# Designing a minibinder for the ParE toxin

The target is the ParE toxin of the parDE type II toxin-antitoxin system from Opitutae.

Target sequence: MRIILRREAEIELIAAAQYYESIRPGLGAAFLNEAENAFGALVQFPAQWRVIQANVRRGLLRRFPYAFYYWEKIPREELEILSISHSKRHPLYWISRHES

Starting binder: QEEEEEEEEEEKDEKDKYYSYRVDYKGFFKFFKKFFKAIKKILQSENFEEELEKLIAFLLSEVGKESPPWFFFILFRFIKDFIKKKKKKKKKQ

Predicted starting complex, target first:
């Protein structure tokens, strides 16, 4: 099982890390480390988070108020991270990314 | 045959030390954790110009490799914003 980051999700990860680093030196790297650990856990337990729309699941970071959205690309055995954003953002803001 | 495969993998790992994030998600996080740790060093240094020069030189050496140009545009804009913020803080003190 491989983890693939959608380009929009990469940009969102960088933007979140930039925001947290601007609050406190070192906090950007801490955010990225937690996101990496959360995505790595999906390799072991890809279905641990509930489906919210079609076959897309919504996961939450523990120490940062951020939600990530992912789906399993069968038969490729890939998990694609479509997006990551503040958990209060509209949960379907990423929907056009899934259609492409 | 296993030793040859390990040596080939080690060479790939060394090459990926200055990694294009397209290889896998771990490369993305390795690169950006390193980038933000360098930013931390710059933000905390009284003589930050040396650390900034090191970071800019690293990024310029990566331009034109596997990473797309928008990637570096974002990183340079980000560095600019942090430097602007640091200069404002010094000016007020």
């Amino acid at each position: 099982m491989r983890i693939i980051l959608r380009r929009e999700a990469e940009i969102e990860l960088i933007a979140a890390a930039q925001y947290y680093e601007s609050i406190r030196p070192g906090l950007g790297a801490a955010f990225l480390n937690e996101a990496e650990n959360a995505f790595g856990a999906l390799v072991q337990f890809p279905a641990q988070w509930r489906v919210i729309q079609a076959n897309v699941r919504r996961g939450l970071l523990r120490r940062f108020p951020y939600a990530f959205y992912y789906w399993e690309k069968i038969p490729r055995e890939e998990l694609e991270i479509l997006s990551i954003s503040h958990s209060k953002r509209h949960p379907l803001y990423w929907i056009s990314r899934h259609e492409s | 045959q296993e030793e040859e495969e390990e040596e080939e993998e080690e060479e790939k790992d060394e090459k990926d030390k200055y990694y294009s994030y397209r290889v896998d998600y771990k490369g993305f996080f390795k690169f950006f954790k390193k980038f933000f740790k360098a930013i931390k060093k710059i933000l905390q240094s009284e003589n930050f110009e040396e650390e900034l020069e090191k970071l800019i030189a690293f990024l310029l050496s990566e331009v034109g490799k596997e990473s797309p140009p928008w990637f570096f545009f974002i990183l340079f804009r980000f560095i600019k914003d942090f430097i602007k913020k640091k200069k404002k803080k010094k000016k007020k003190q």

All structures and binding changes here are a model's predictions for each variant, not measurements.

## Round 1

How does the starting binder respond to L43->M + W70->N, in its second and fourth helices?

Prediction: The pair is computed to be neutral and is not kept. Methionine retains leucine's contact with target P25 and adds E21, while the small asparagine gives up tryptophan's packing on target R7 and I11. Gains and losses may cancel.

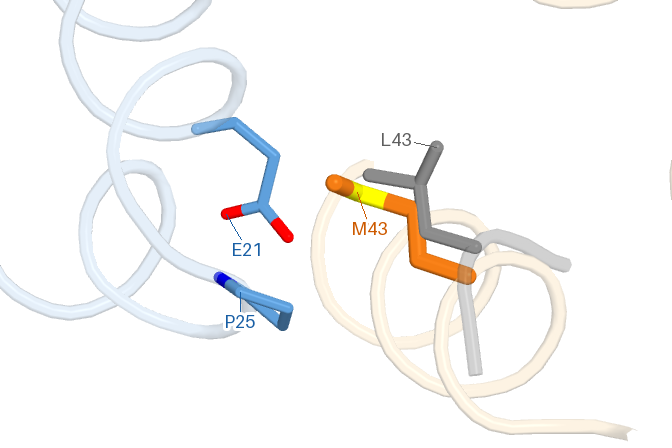
L43->M near target E21 and P25, with the old side chain gray, the new one orange and target residues blue. Only one of the repeated predictions is pictured each time, with dashes for its possible hydrogen bonds; the text counts only contacts that most of the models share.

## Round 2

What follows from enlarging two binder aromatics with F36->W + F82->Y?

Prediction: The change is computed to be strongly unfavorable. On helix 2, tryptophan keeps target A17, Q18 and E21 but loses A29 and L32. On helix 4, tyrosine loses phenylalanine's hold on target Q18, E21 and S22. Either could be responsible.

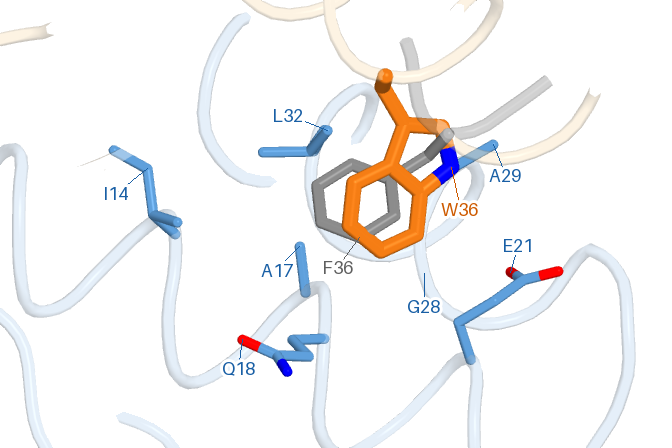
F36->W with target A17, Q18, E21, A29 and L32.

## Round 3

What do F29->I + D81->S do in helices 2 and 4?

Prediction: Together they are computed to be unfavorable. The shorter, branched isoleucine still meets target L13, L32 and E36 but misses A35 and F39, suggesting it fills this largely nonpolar patch poorly. Serine also drops aspartate's faint contact with target Q18.

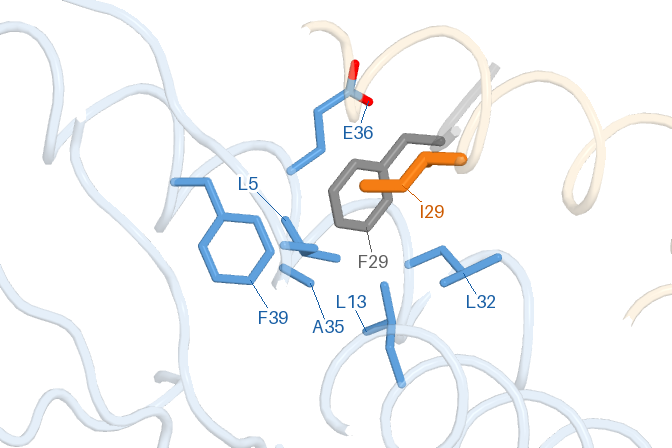
F29->I with target L13, L32, A35, E36 and F39.

## Round 4

How does the binder fare when R22->F + K37->L remove two positive charges?

Prediction: This pair is computed to be favorable and becomes the current lead. In the binder's loop, phenylalanine removes a like charge beside target R7 and just grazes E10. On helix 2, leucine settles against target A29, which lysine hardly reached. Reduced repulsion and better packing may both contribute.

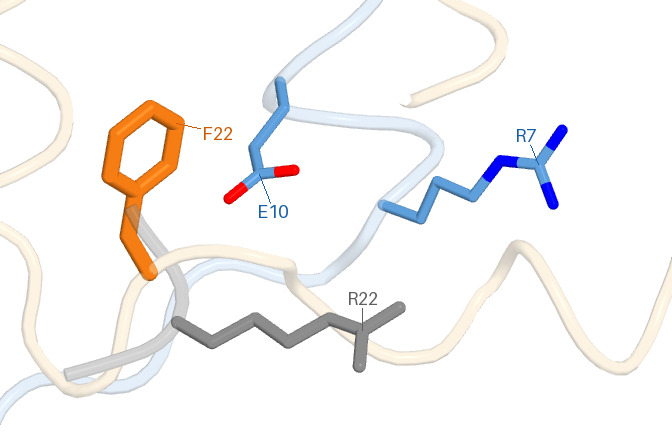
R22->F beside target R7 and E10.

## Round 5

What does L43->M do by itself in the current lead?

Prediction: Alone, it is computed to be favorable, and it is carried forward. Both side chains rest on target P25, so the contacts leave the gain unexplained. Flexible methionine may fit the proline ring more comfortably.

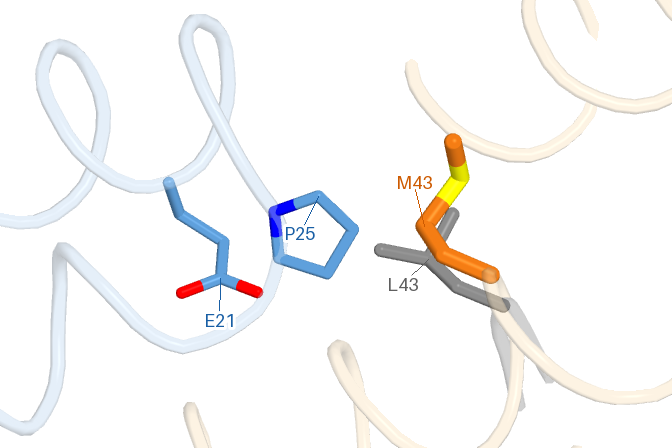
L43->M near target E21 and P25.

## Round 6

What is the effect of Y25->W + F28->K on helix 2, combined with F78->I on helix 4?

Prediction: The combination is computed to be favorable, and all three join the current lead. The broader tryptophan keeps target I3 and F39, trading L5 for E36 and G40. Lysine gives up phenylalanine's packing on target L5, L13 and I14 but forms a salt bridge with E10. Isoleucine keeps target Q18 and releases E21.

Elsewhere, binder D81 gains a hydrogen bond to target Q18, and binder M43 leaves P25. No single substitution can be credited.

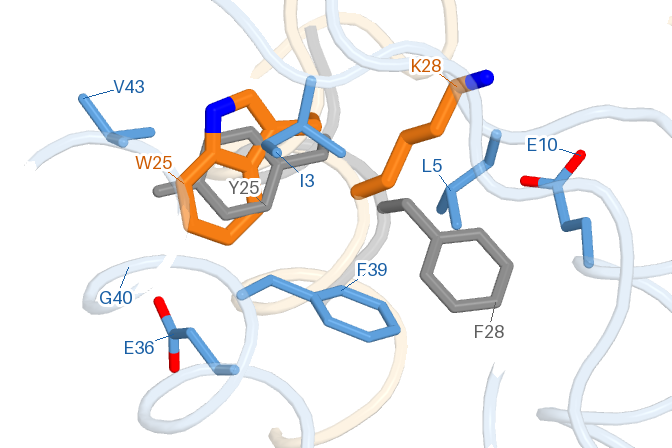
Y25->W + F28->K with target I3, L5, E10, E36, F39 and G40.

## Round 7

How do K28->Y + F36->W, both on helix 2, compare with the current lead?

Prediction: They are computed to be unfavorable. Tyrosine reaches target L5 and L13 and hydrogen bonds to the E10 backbone, while tryptophan adds target G28 and A29. However, the salt bridge to E10 disappears, as does binder D81's hydrogen bond to Q18. The extra packing apparently does not compensate.

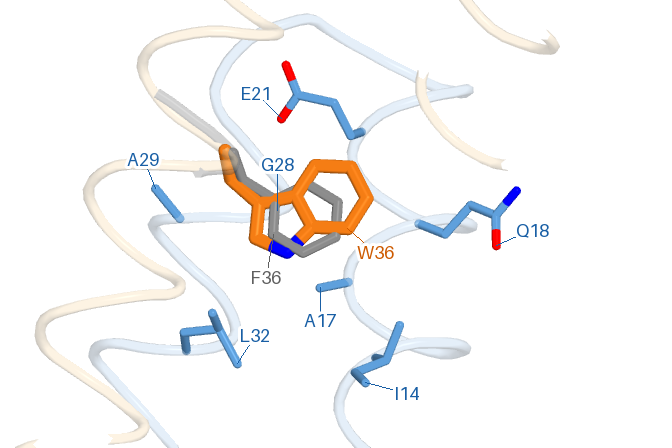
F36->W with target A17, Q18, E21, G28, A29 and L32.

## Round 8

What happens with F36->W + K40->S + I74->V?

Prediction: The set is computed to be unfavorable. Tryptophan adds target A29, and serine stays on P25 while hydrogen bonding to the G26 backbone. On helix 4, the smaller valine loses target I11. Binder F32 and K33 slip off target L32, and D81 again loses its bond to Q18, hinting that the bulkier ring disturbs its surroundings.

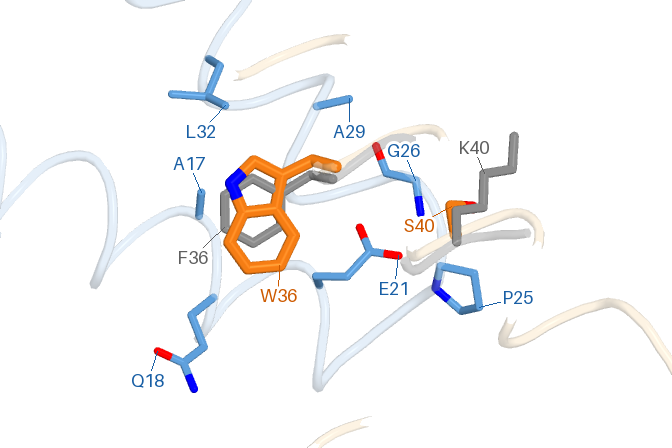
F36->W + K40->S with target A17, Q18, E21, P25, G26, A29 and L32.

## Round 9

What comes of replacing two phenylalanines through F29->M + F71->V?

Prediction: The result is computed to be favorable, making this the current lead. Methionine loses target F39 but keeps L13, L32, E36 and, unlike the earlier isoleucine, A35. Binder W25 now reaches target L5. Position 71 on helix 4 has no stable target contact either way, though an indirect contribution remains possible.

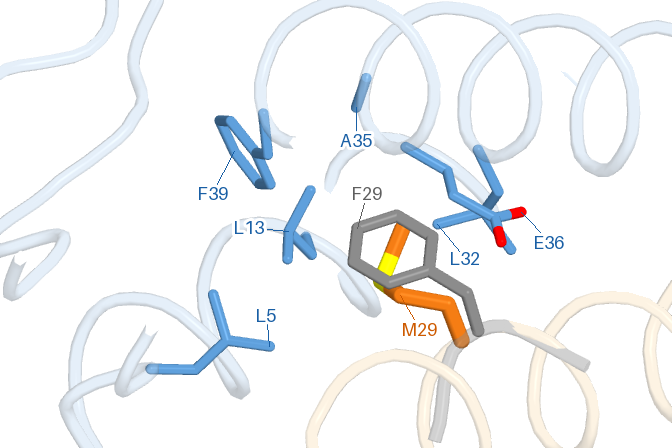
F29->M with target L5, L13, L32, A35, E36 and F39.

## Round 10

How does the current lead respond to Q1->S + W70->A?

Prediction: The outcome is computed to be neutral, so the lead stands. The binder's first residue makes no lasting target contact in either form. Alanine removes tryptophan's packing on target R7 and I11, which therefore seems dispensable.

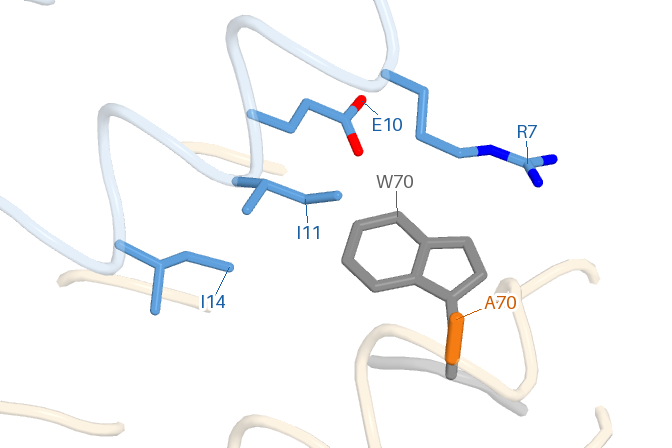
W70->A near target R7, E10, I11 and I14.

## Round 11

What does the single substitution L75->I do on helix 4?

Prediction: It is computed to be strongly unfavorable. Leucine only brushes target I14, and isoleucine has no stable contact, too small a difference to explain the drop. Contacts also shift along helix 2, where binder W25 loses target G40 and M29 loses E36. Branching next to the backbone may upset how the binder's helices fit together.

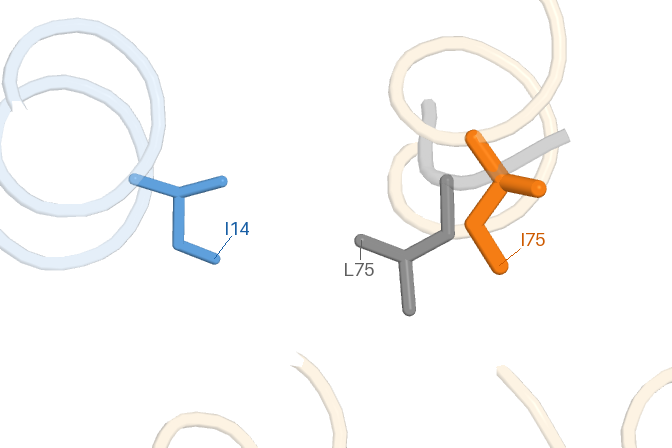
L75->I near target I14.

## Round 12

Where do D16->K + K40->S leave the binder?

Prediction: Their effect is computed to be neutral, and neither is kept. Position 16 on helix 1 makes no steady contact with the target. Serine replaces lysine's packing on target G26 with hydrogen bonds to that residue's backbone and to E21, while keeping P25. This looks like an even trade.

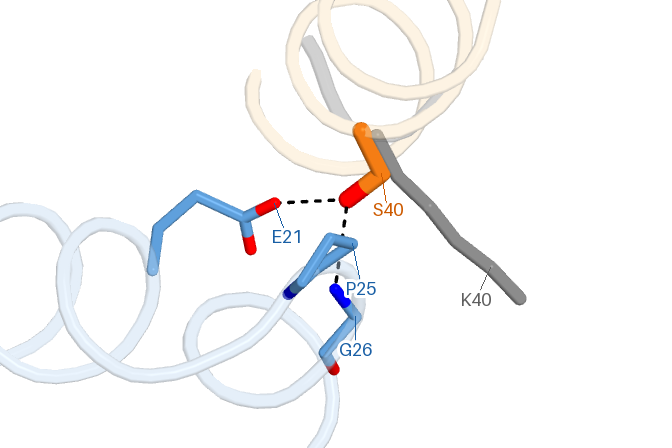
K40->S with target E21, P25 and G26.

## Round 13

What about K40->S + P68->R + I74->K?

Prediction: This too is computed to be neutral, leaving the current lead in place. Serine repeats its hydrogen bonds. Arginine, at a loop position previously out of contact, forms a salt bridge with target E10, and lysine packs on target I11, which isoleucine only skimmed. These additions bring no net predicted gain.

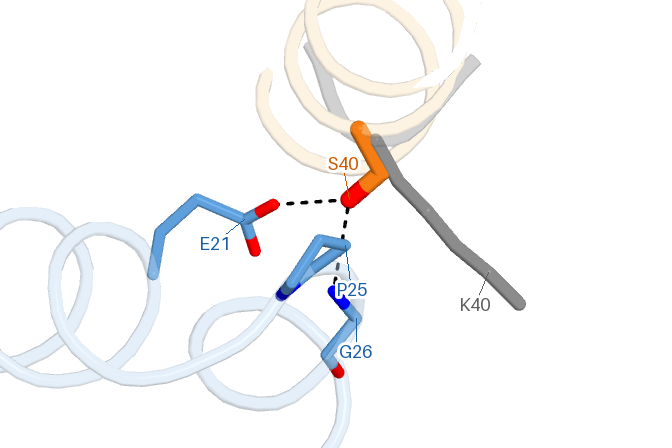
K40->S with target E21, P25 and G26.

## Round 14

How do M29->L + F36->Y + F82->L affect the interface?

Prediction: The trio is computed to be strongly unfavorable. Leucine at 29 loses target A35. Tyrosine hydrogen bonds to the target Q18 backbone but leaves nonpolar L32. Leucine at 82 loses target Q18, E21 and S22. As in round 2, a large drop accompanies replacing both F36 and F82, and their shares cannot be separated.

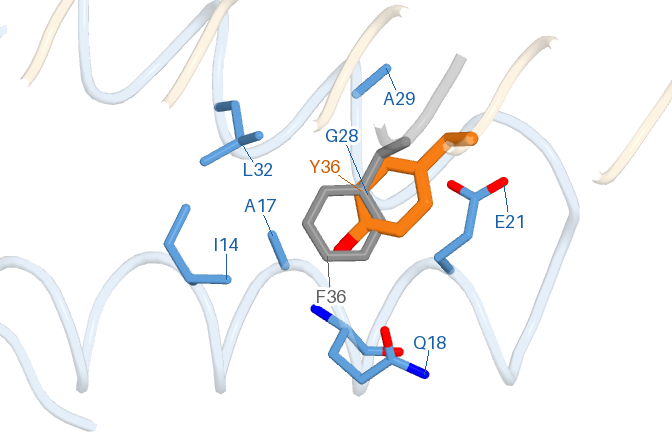
F36->Y with target A17, Q18, E21, G28 and L32.

## Round 15

What results from E8->N + D16->K on helix 1, together with D81->E?

Prediction: These substitutions are computed to be unfavorable. Neither helix 1 position engages the target, and the longer glutamate preserves aspartate's hydrogen bond to target Q18. The contacts do not account for the decline.

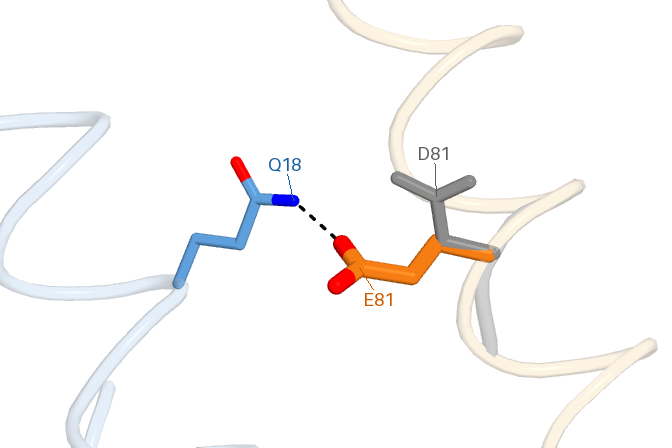
D81->E beside target Q18.

## Round 16

How does helix 4 respond to L75->R + I78->V?

Prediction: The pair is computed to be strongly unfavorable. Beforehand, leucine grazes target I14 and isoleucine packs on Q18. Afterward, the model cannot place the binder reliably, so new contacts cannot be read. Round 11 makes position 75 a suspect, although valine may contribute.

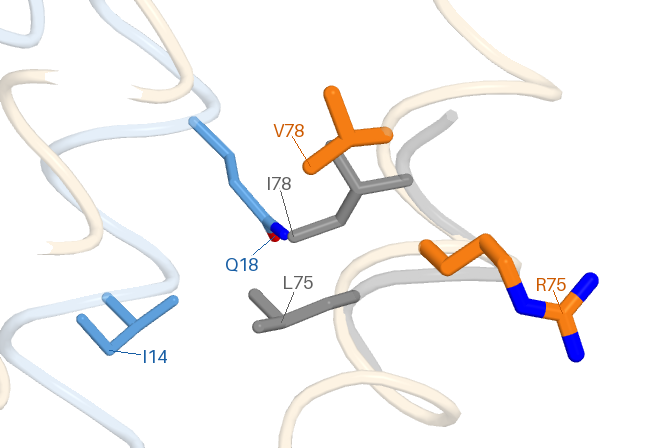
L75->R + I78->V near target I14 and Q18.

## The final design

The best design is the lead from round 9, carrying R22->F + Y25->W + F28->K + F29->M + K37->L + L43->M + F71->V + F78->I. Its modelled interface is confident, and its predicted binding is far better than the starting binder's.

Final sequence: QEEEEEEEEEEKDEKDKYYSYFVDWKGKMKFFKKFFLAIKKIMQSENFEEELEKLIAFLLSEVGKESPPWVFFILFRIIKDFIKKKKKKKKKQ

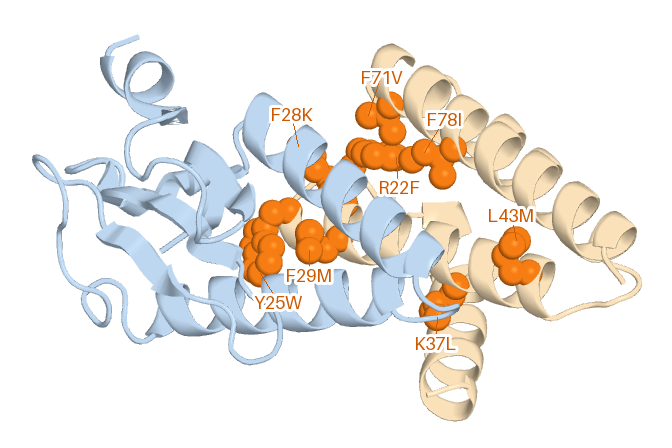
The final complex, with the target pale blue, the binder pale orange and side chains that differ from the start as orange spheres.

## What this target wants

The predictions favor a mostly nonpolar face on binder helix 2. A large aromatic at 25 covers target I3, L5 and F39, methionine at 29 spans L13 to A35, phenylalanine at 36 lies between A17 and L32, and leucine at 37 meets A29. Binder K28 and K33 complement target E10 and E36, while position 22 seems better uncharged near target R7. Methionine is preferred at 43, although it makes no steady contact in the final model.

On helix 4, the predictions favor keeping L75, with I78, D81 and F82 gathered around target Q18. Binder positions 40 and 70 tolerate small side chains.

They disfavor replacing L75, even with isoleucine. Tryptophan or tyrosine at 36, isoleucine or leucine at 29, and replacements for D81 or F82 also appear only in poorer designs, though always alongside other substitutions. Added contacts alone do not ensure better predicted binding.